# Designing a minibinder for a Streptomyces DUF7848 domain-containing protein

Target sequence: MTDEQHIEPGTTTSRRAAIHHSGLHLLPATVYPSPPVPVPDCATCDELAEMRRTARTEADRSREADANVLLRRHQRQEHTEDGEGADKPRRRTFRYLPYSIVQDGSAEPEYEARCVSGDEHDCGAVSGRHPDPAKVEEWQRLHTQETRHTRYRRCFADYSVLEPQA

Starting binder: QLPPNTILIPTNPDGDEEIEIDLDDVAQITPYPFEQGGKRFILLTFRRVEPDGRTEINLLFPSDDDDEELLDFDLSGFEVELQ

This is the structural model for those sequences.
């Protein structure tokens, strides 16, 4: 089961990037850099390749990917003079921004009161949600007038959005 | 000099600031496409391996399916795992 976050940026301006991310937005799939090929007769490459193979046998793709990072680091440190011929992908990518969390100015806040009067059990009556706290207070006055209940729990709620940081 | 497998990502529209991501440190990249209010977005998560464990870099893009020039990421060096 995938945890999906439903995130809306709070900006009304969607900046069109002059950036390309071919194929990534079309795939419901994780992508992994290609596994490096161990260098023969290198004990460290053999050890890391065995770690990778074990993870693959256990169907632990995340651990398999970790082993690939370790192998790439080792090869960059010890075997860089052997790497030739393969074109590396062109490095072009784009980014918008890290996020901040801000209040959503396009959505009204919500105020609500619940009557909590009672000896063993709360009354439980509620005002409903209103963007104007005066409406909640008017409900409280009317409820007290009708019931003589005087104790309330009030709630405030707002909406937030994630916005790119400047 | 930059490592040979490095991505430079601008953090503002003018390009004055950027983040470097070394793909050799990246274990996986996971796109999370979604729609809201008729607009399309992609959240890219780069999972990195660090000595202390793992870290993630999360980057949000607007996405426009009608304009293919906005998507130019060469997948020839990647394996794709479909869900």
């Amino acid at each position: 089961m995938t945890d999906e976050q439903h995130i809306e940026p709070g900006t009304t301006t969607s900046r069109r990037a002059a950036i390309h991310h071919s194929g990534l937005h079309l795939l419901p799939a994780t992508v992994y850099p290609s596994p490096p090929v161990p260098v023969p007769d290198c004990a460290t490459c053999d050890e890391l390749a065995e770690m990778r193979r074990t993870a693959r046998t256990e169907a632990d793709r995340s651990r398999e990917a970790d082993a690939n990072v370790l192998l790439r680091r080792h090869q960059r440190q010890e075997h860089t003079e052997d790497g030739e011929g393969a074109d590396k992908p062109r490095r072009r990518t784009f980014r918008y921004l890290p996020y901040s969390i801000v209040q959503d100015g396009s959505a009204e806040p919500e105020y609500e009161a619940r009557c909590v009067s009672g000896d063993e059990h709360d009354c439980g009556a509620v005002s409903g949600r209103h963007p104007d706290p005066a409406k909640v207070e008017e409900w409280q006055r009317l409820h007290t007038q009708e019931t003589r209940h005087t104790r309330y729990r009030r709630c405030f709620a707002d909406y937030s959005v994630l916005e790119p940081q400047a | 000099q930059l490592p040979p497998n490095t991505i430079l990502i601008p953090t503002n529209p003018d390009g004055d600031e950027e983040i470097e991501i070394d793909l050799d440190d990246v274990a996986q990249i996971t796109p999370y496409p979604f729609e809201q209010g008729g607009k399309r977005f992609i959240l890219l998560t780069f999972r990195r391996v660090e000595p202390d464990g793992r870290t993630e870099i999360n980057l949000l893009f607007p996405s426009d399916d009608d304009d293919e020039e906005l998507l130019d990421f060469d997948l020839s060096g990647f394996e794709v795992e479909l869900q």

All structures and binding changes here are computed predictions, not observations.

## Step 1: Leu59→Ala/Glu79→Arg

The binder's Leu59 grazes target Tyr99, while its strand residue Glu79 pairs with Tyr32 and forms a salt bridge with Arg61. Is the variant predicted to outperform the starting binder?

No, it underperforms and is dropped. No reliable pose emerges, though an arginine facing target Arg61 would plausibly turn attraction into repulsion.

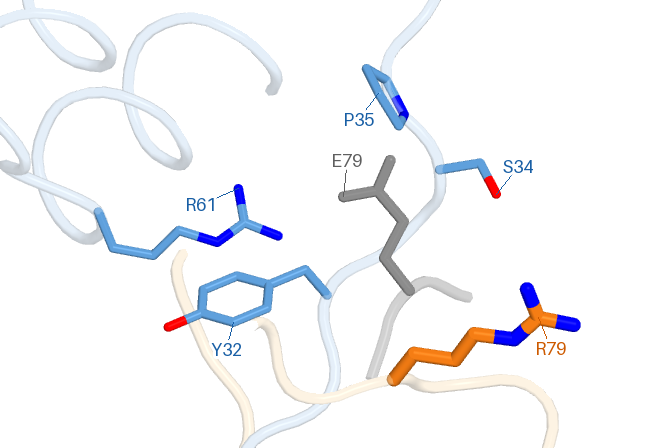
Glu79→Arg overlaid on the earlier pose near Tyr32 and Arg61, with the old side chain gray, the new orange and target residues blue. The close-ups each come from a single predicted structure, whose polar contacts are dashed; some don't hold up in repeat predictions, and the text doesn't count them.

## Step 2: Val49→Gln/Leu60→Met

Both are strand positions: Val49 rests against target Asp66 and Val69, and Leu60 against Tyr99. Is this the better predicted binder?

No, it is worse. Gln49 keeps the same partners, but the pose shifts and Met60 only brushes target Tyr96 and Leu97, so looser packing may be responsible.

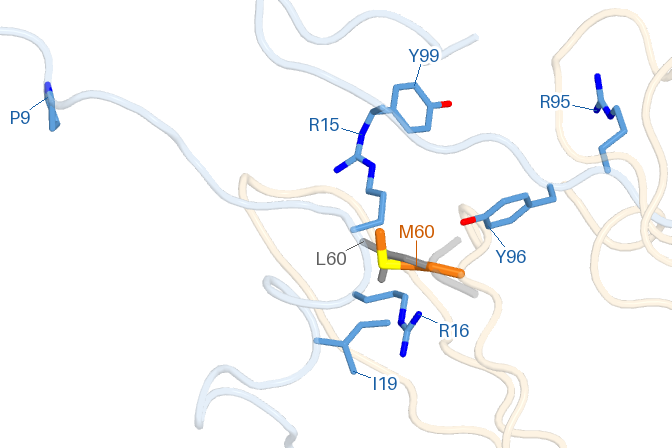
Leu60→Met near target Arg95, Tyr96 and Tyr99.

## Step 3: Ala27→Leu/Phe78→Tyr

Strand residue Ala27 sits against target Ala65, and loop residue Phe78 covers Val31, Tyr32 and Pro33. Do these substitutions cost any predicted binding?

Yes, a great deal. The model cannot place the variant with confidence. Leucine may be too bulky against the target helix, but neither substitution is tested alone.

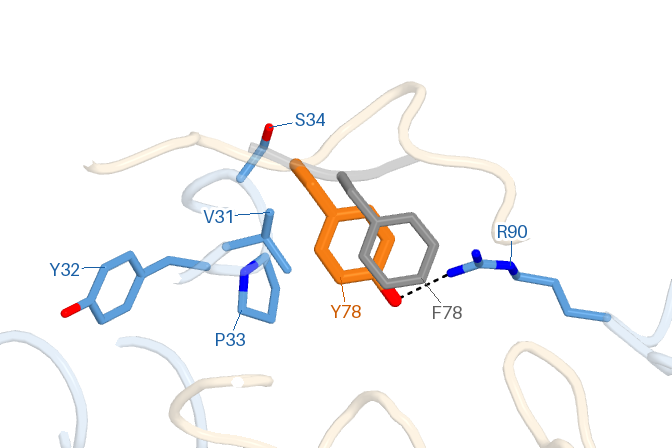
Phe78→Tyr near target Val31, Tyr32 and Pro33.

## Step 4: Ala27→Asp/Leu70→Val/Phe78→Tyr

The same two positions change along with helix residue Leu70, which lightly touches target Phe94. Would this impair modelled recognition?

Yes, severely, again with no dependable pose. Asp27 would put a negative charge near target Asp66, one possible cause.

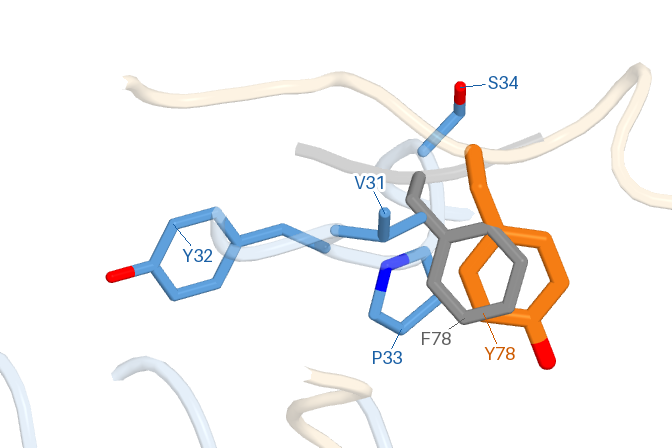
Phe78→Tyr beside target Val31 through Ser34.

## Step 5: Ile9→Leu/Asp22→His/Phe78→Leu

Binder Ile9 leans on target Phe94, Asp22 forms a salt bridge with Arg76, and Phe78 covers Val31 through Pro33. Would the substitutions strengthen the predicted grip?

No, they weaken it, and the pose is uncertain. Losing either the charge or the aromatic ring could matter.

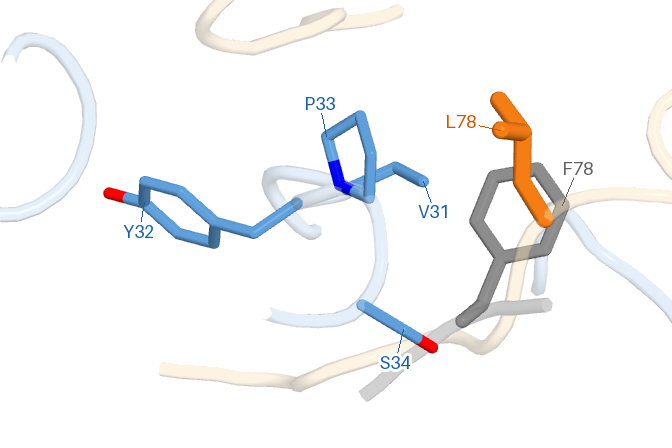
Phe78→Leu beside target Val31 through Ser34.

## Step 6: Val49→Met/Phe61→Ile

Binder Val49 contacts target Asp66 and Val69, and loop residue Phe61 lies against Phe94 and Arg95. Should this variant be expected to bind worse than the parent sequence, still the starting binder?

Yes, worse. In a shifted pose, Met49 also reaches target Leu70, and Ile61 touches Phe94 and Tyr96. These contacts do not explain the decline.

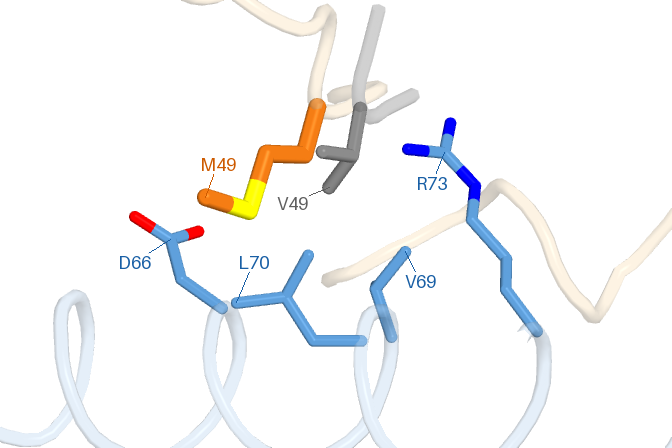
Val49→Met among target Asp66, Val69, Leu70 and Arg73.

## Step 7: Leu59→Glu/Phe61→Glu

Binder Leu59 skims target Tyr99, and Phe61 meets Phe94 and Arg95. Does the variant outperform the parent sequence in the model?

No, they perform alike, so the parent stays. Glu59 hydrogen-bonds to target Tyr99 and Glu61 pairs backbones with Arg95. These polar gains may offset the hydrophobic packing lost as the binder moves.

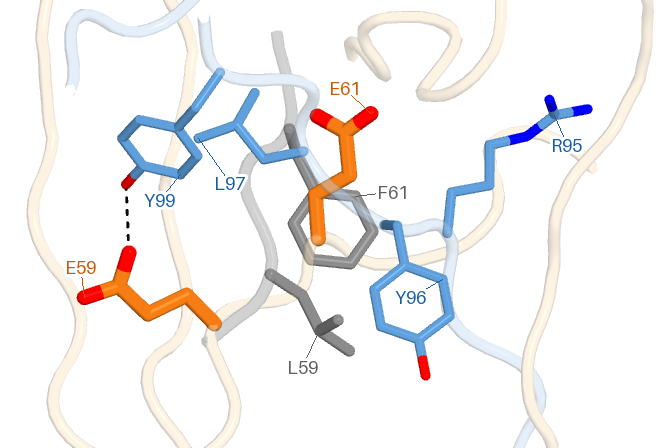
Leu59→Glu/Phe61→Glu near target Arg95 and Tyr99, with the old binder overlaid on the new pose.

## Step 8: Ile42→Thr/Phe78→Tyr

Strand residue Ile42 has no lasting target contact, while Phe78 lies over target Val31 through Pro33. Is this variant predicted to bind better?

Yes, and it becomes the parent sequence. The pose shifts, Thr42 meets target His25, and Tyr78 keeps the ring's packing while adding a backbone hydrogen bond to Ser34. Small, polar threonine may suit the histidine. Tyrosine can evidently be accommodated, which casts suspicion on the Ala27 substitutions that accompanied it earlier.

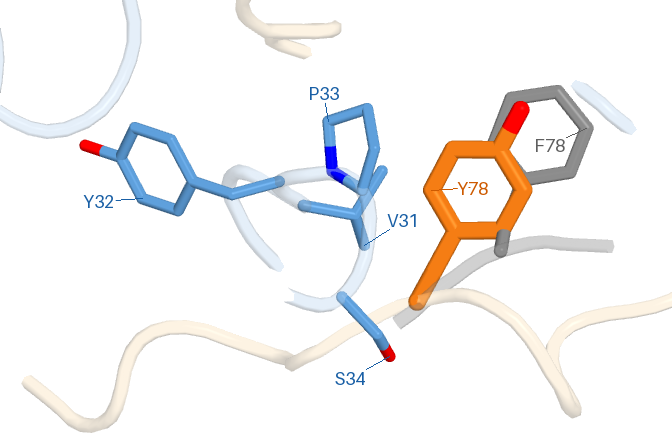
Phe78→Tyr with target Val31, Tyr32, Pro33 and Ser34.

## Step 9: Glu18→Arg/Asp65→Phe

Neither the binder's strand residue Glu18 nor its helix residue Asp65 touches the target steadily. Does replacing them cost any predicted binding?

Yes, the loss is large, and no trustworthy pose remains. Contacts offer no explanation, though removing acids may be unfavorable against this arginine-rich target.

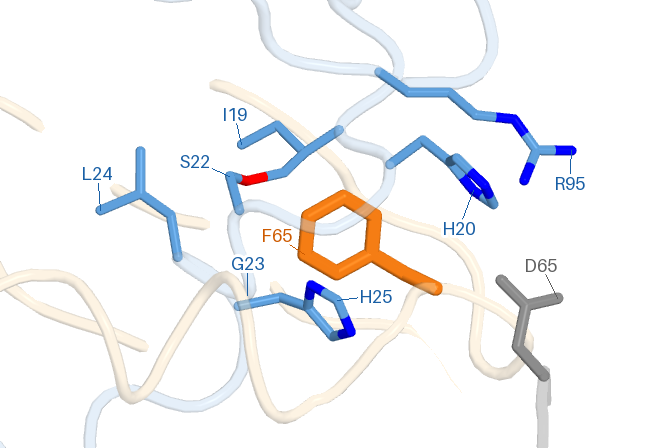
Asp65→Phe overlaid on the earlier pose near target His20, Leu24 and His25.

## Step 10: Arg54→Ile/Phe73→Lys

Strand residue Arg54 forms a salt bridge with target Asp66, and helix residue Phe73 bonds to Ser22's backbone and rests on Leu24. Would predicted recognition suffer?

Yes, it would. Ile54 only grazes Asp66, Lys73 loses steady contact, and the shifted binder gives up the Thr42 contact with target His25. Losing the ring or the charge pair could contribute.

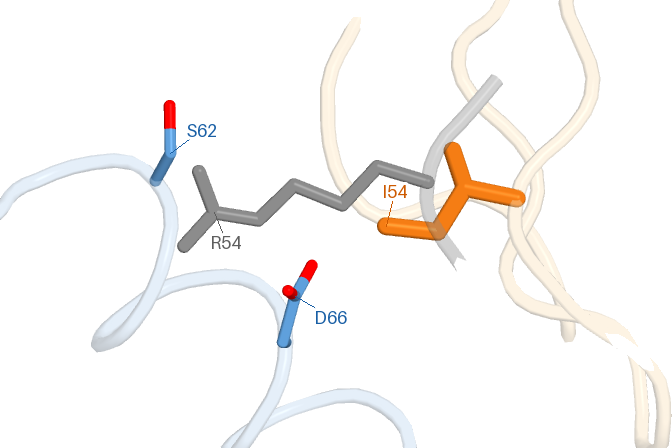
Arg54→Ile near target Ser62 and Asp66.

## Step 11: Ala27→Asp/Thr42→Ile

Binder Ala27 faces target Ala65, and Thr42 touches His25. Would the substitutions tighten the modelled grip?

No, they weaken it greatly and leave no credible pose. Isoleucine at 42 allowed a pose in the starting binder, so Asp27 is the likelier culprit, perhaps through crowding or repulsion from target Asp66.

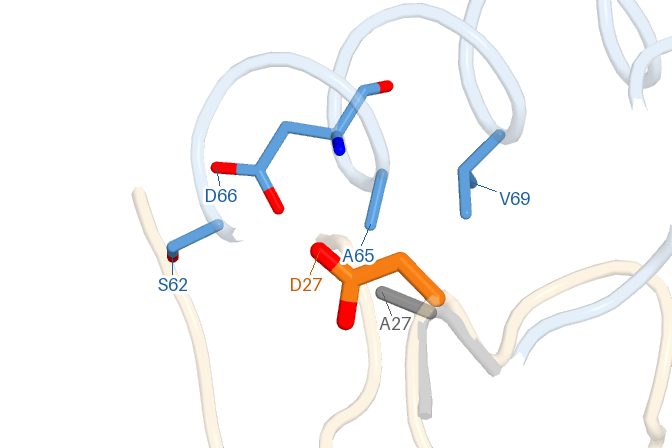
Ala27→Asp overlaid on the earlier pose near target Ala65 and Asp66.

## Step 12: Leu2→Pro/Pro10→Val

Loop residue Leu2 makes no steady contact, and Pro10, in the binder's first strand, rests on target Phe94. Should we expect worse binding than with the parent sequence?

No, better, and both substitutions carry forward. Pro2 brushes target Arg76, Val10 packs against Tyr96, and in the new pose binder Asn5 pairs with Arg90's backbone. Valine suits strands better than proline, which may help this segment lie along the target's strand.

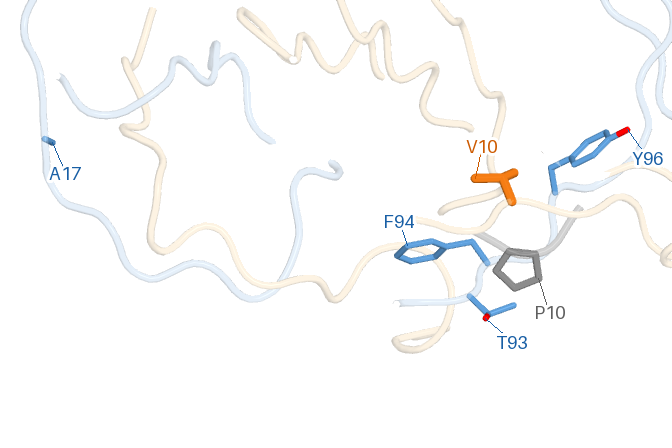
Pro10→Val near target Phe94 and Tyr96.

## Step 13: Pro3→Gly/Leu8→Arg/Asp74→Ala

Binder Pro3 makes a backbone hydrogen bond to target Arg76, Leu8 contacts Phe94, and helix residue Asp74 forms a salt bridge with Arg90. Does the variant outperform its parent in predicted binding?

No, it falls far short. Gly3 and Ala74 disengage, and the strand slips register as Arg8 pairs with the backbone of target Arg92 and Phe94. Adding a positive charge and removing a negative one probably suits this basic stretch poorly.

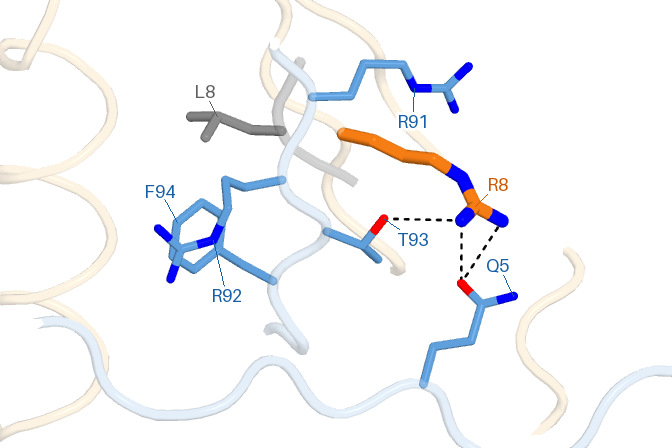
Leu8→Arg beside target Arg91 through Phe94.

## Step 14: Pro13→Ser/Pro31→Leu/Asp67→Val

Loop residue Pro13 touches target Arg95 and Pro98, strand residue Pro31 touches Leu24 and Ala29, and helix residue Asp67 has no steady partner. Is this the better predicted binder?

Yes, and it is the new parent sequence. As the pose adjusts, Ser13 and Leu31 form backbone hydrogen bonds with target Tyr96 and Ala29 respectively, and Val67 meets His25. Proline lacks an amide hydrogen, so replacing it plausibly extends strand pairing, although the three substitutions share the credit.

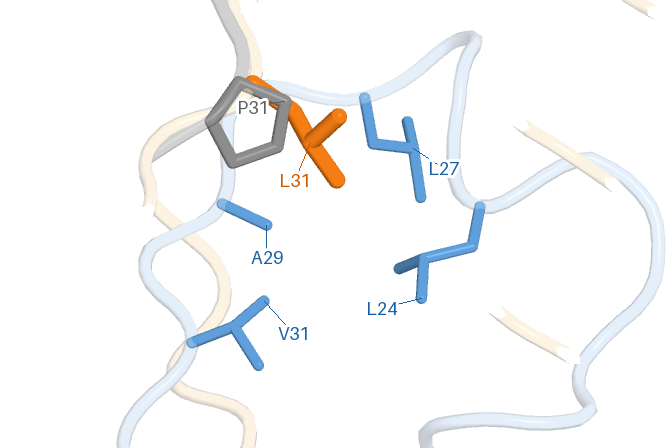
Pro31→Leu among target Leu24, Leu27, Ala29 and Val31.

## Step 15: Pro3→Gly/Arg54→Ile

Binder Pro3 still bonds to target Arg76, while Arg54 now lacks a steady contact. Do these substitutions cost any predicted binding?

No, binding holds about level, and the parent is retained. Gly3 skims target Arg72 and Ile54 skims Asp66. Both positions seem peripheral in this pose.

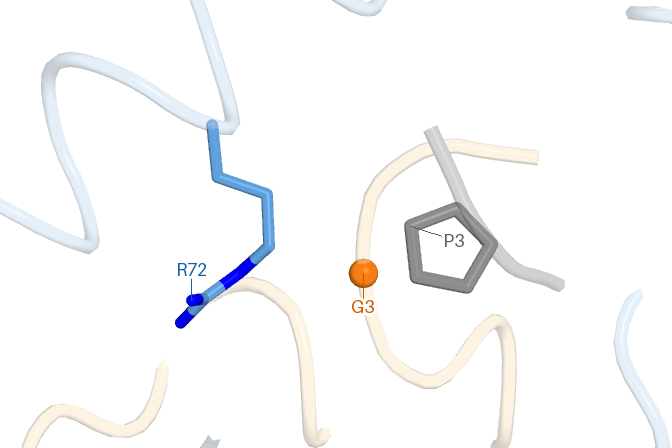
Pro3→Gly near target Arg72, with the old binder overlaid on the new pose.

## Step 16: Pro3→Gly/Asp25→Ser

In the binder's loops, Pro3 bonds to target Arg76 and Asp25 forms a salt bridge with Arg73. Would the substitutions impair predicted recognition?

No, it stays steady, and the parent remains. Gly3 keeps the backbone bond, which needs no side chain, while Ser25 only brushes target Val69 and Arg73. That salt bridge appears dispensable.

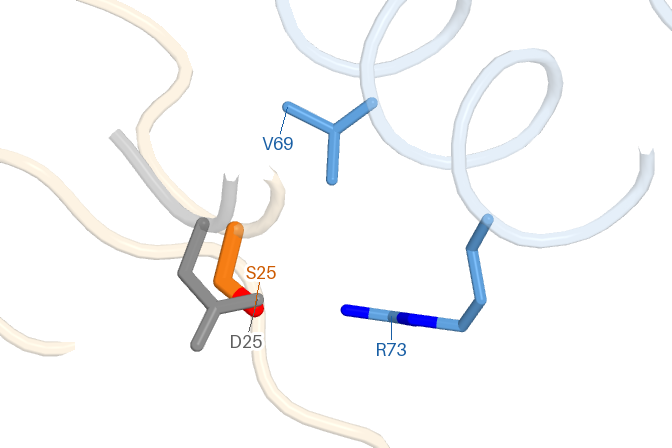
Asp25→Ser near target Val69 and Arg73.

## What does this target want from a binder?

The best design, from step 14, combines Leu2→Pro/Pro10→Val/Pro13→Ser/Pro31→Leu/Ile42→Thr/Asp67→Val/Phe78→Tyr. It is predicted to bind far better than the starting binder, with a confidently modelled interface.

Final binder: QPPPNTILIVTNSDGDEEIEIDLDDVAQITLYPFEQGGKRFTLLTFRRVEPDGRTEINLLFPSDDDVEELLDFDLSGYEVELQ

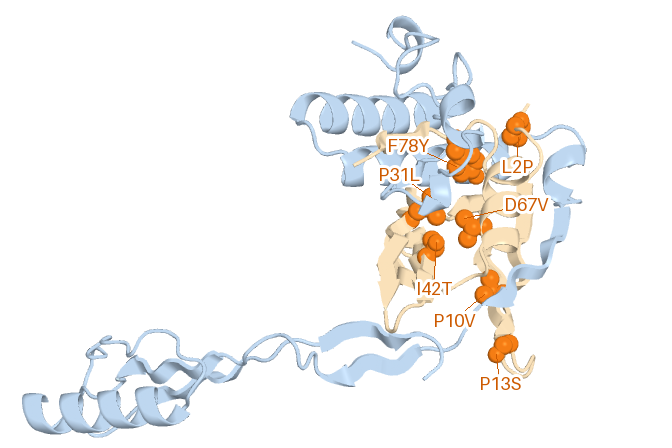
The final complex, with the target pale blue, the binder pale orange and the changed side chains as orange spheres.

The predictions favor backbone pairing along exposed target strands. Binder residues 5–13 follow target Arg90 through Tyr96, while Ile29, Leu31, Glu79, Glu81 and Gln83 pair along Pro28 through Tyr32. Residues other than proline appear preferable at binder positions 10, 13 and 31.

They also favor hydrophobic binder side chains at 10, 44, 60 and 70 around target Phe94, an aromatic ring at 78 over Val31 through Pro33, and compact Thr42 and Val67 beside His25. Binder acids complement target arginines: Asp24 meets Arg76, Glu69 and Asp74 meet Arg92, and Glu79 and Glu81 meet Arg61. Binder Arg47 answers target Asp66.

The modelled results argue against enlarging or charging binder Ala27, lengthening Val49, or introducing arginine at 8, 18 or 79. Because every substitution arrives with others, these preferences remain inferences.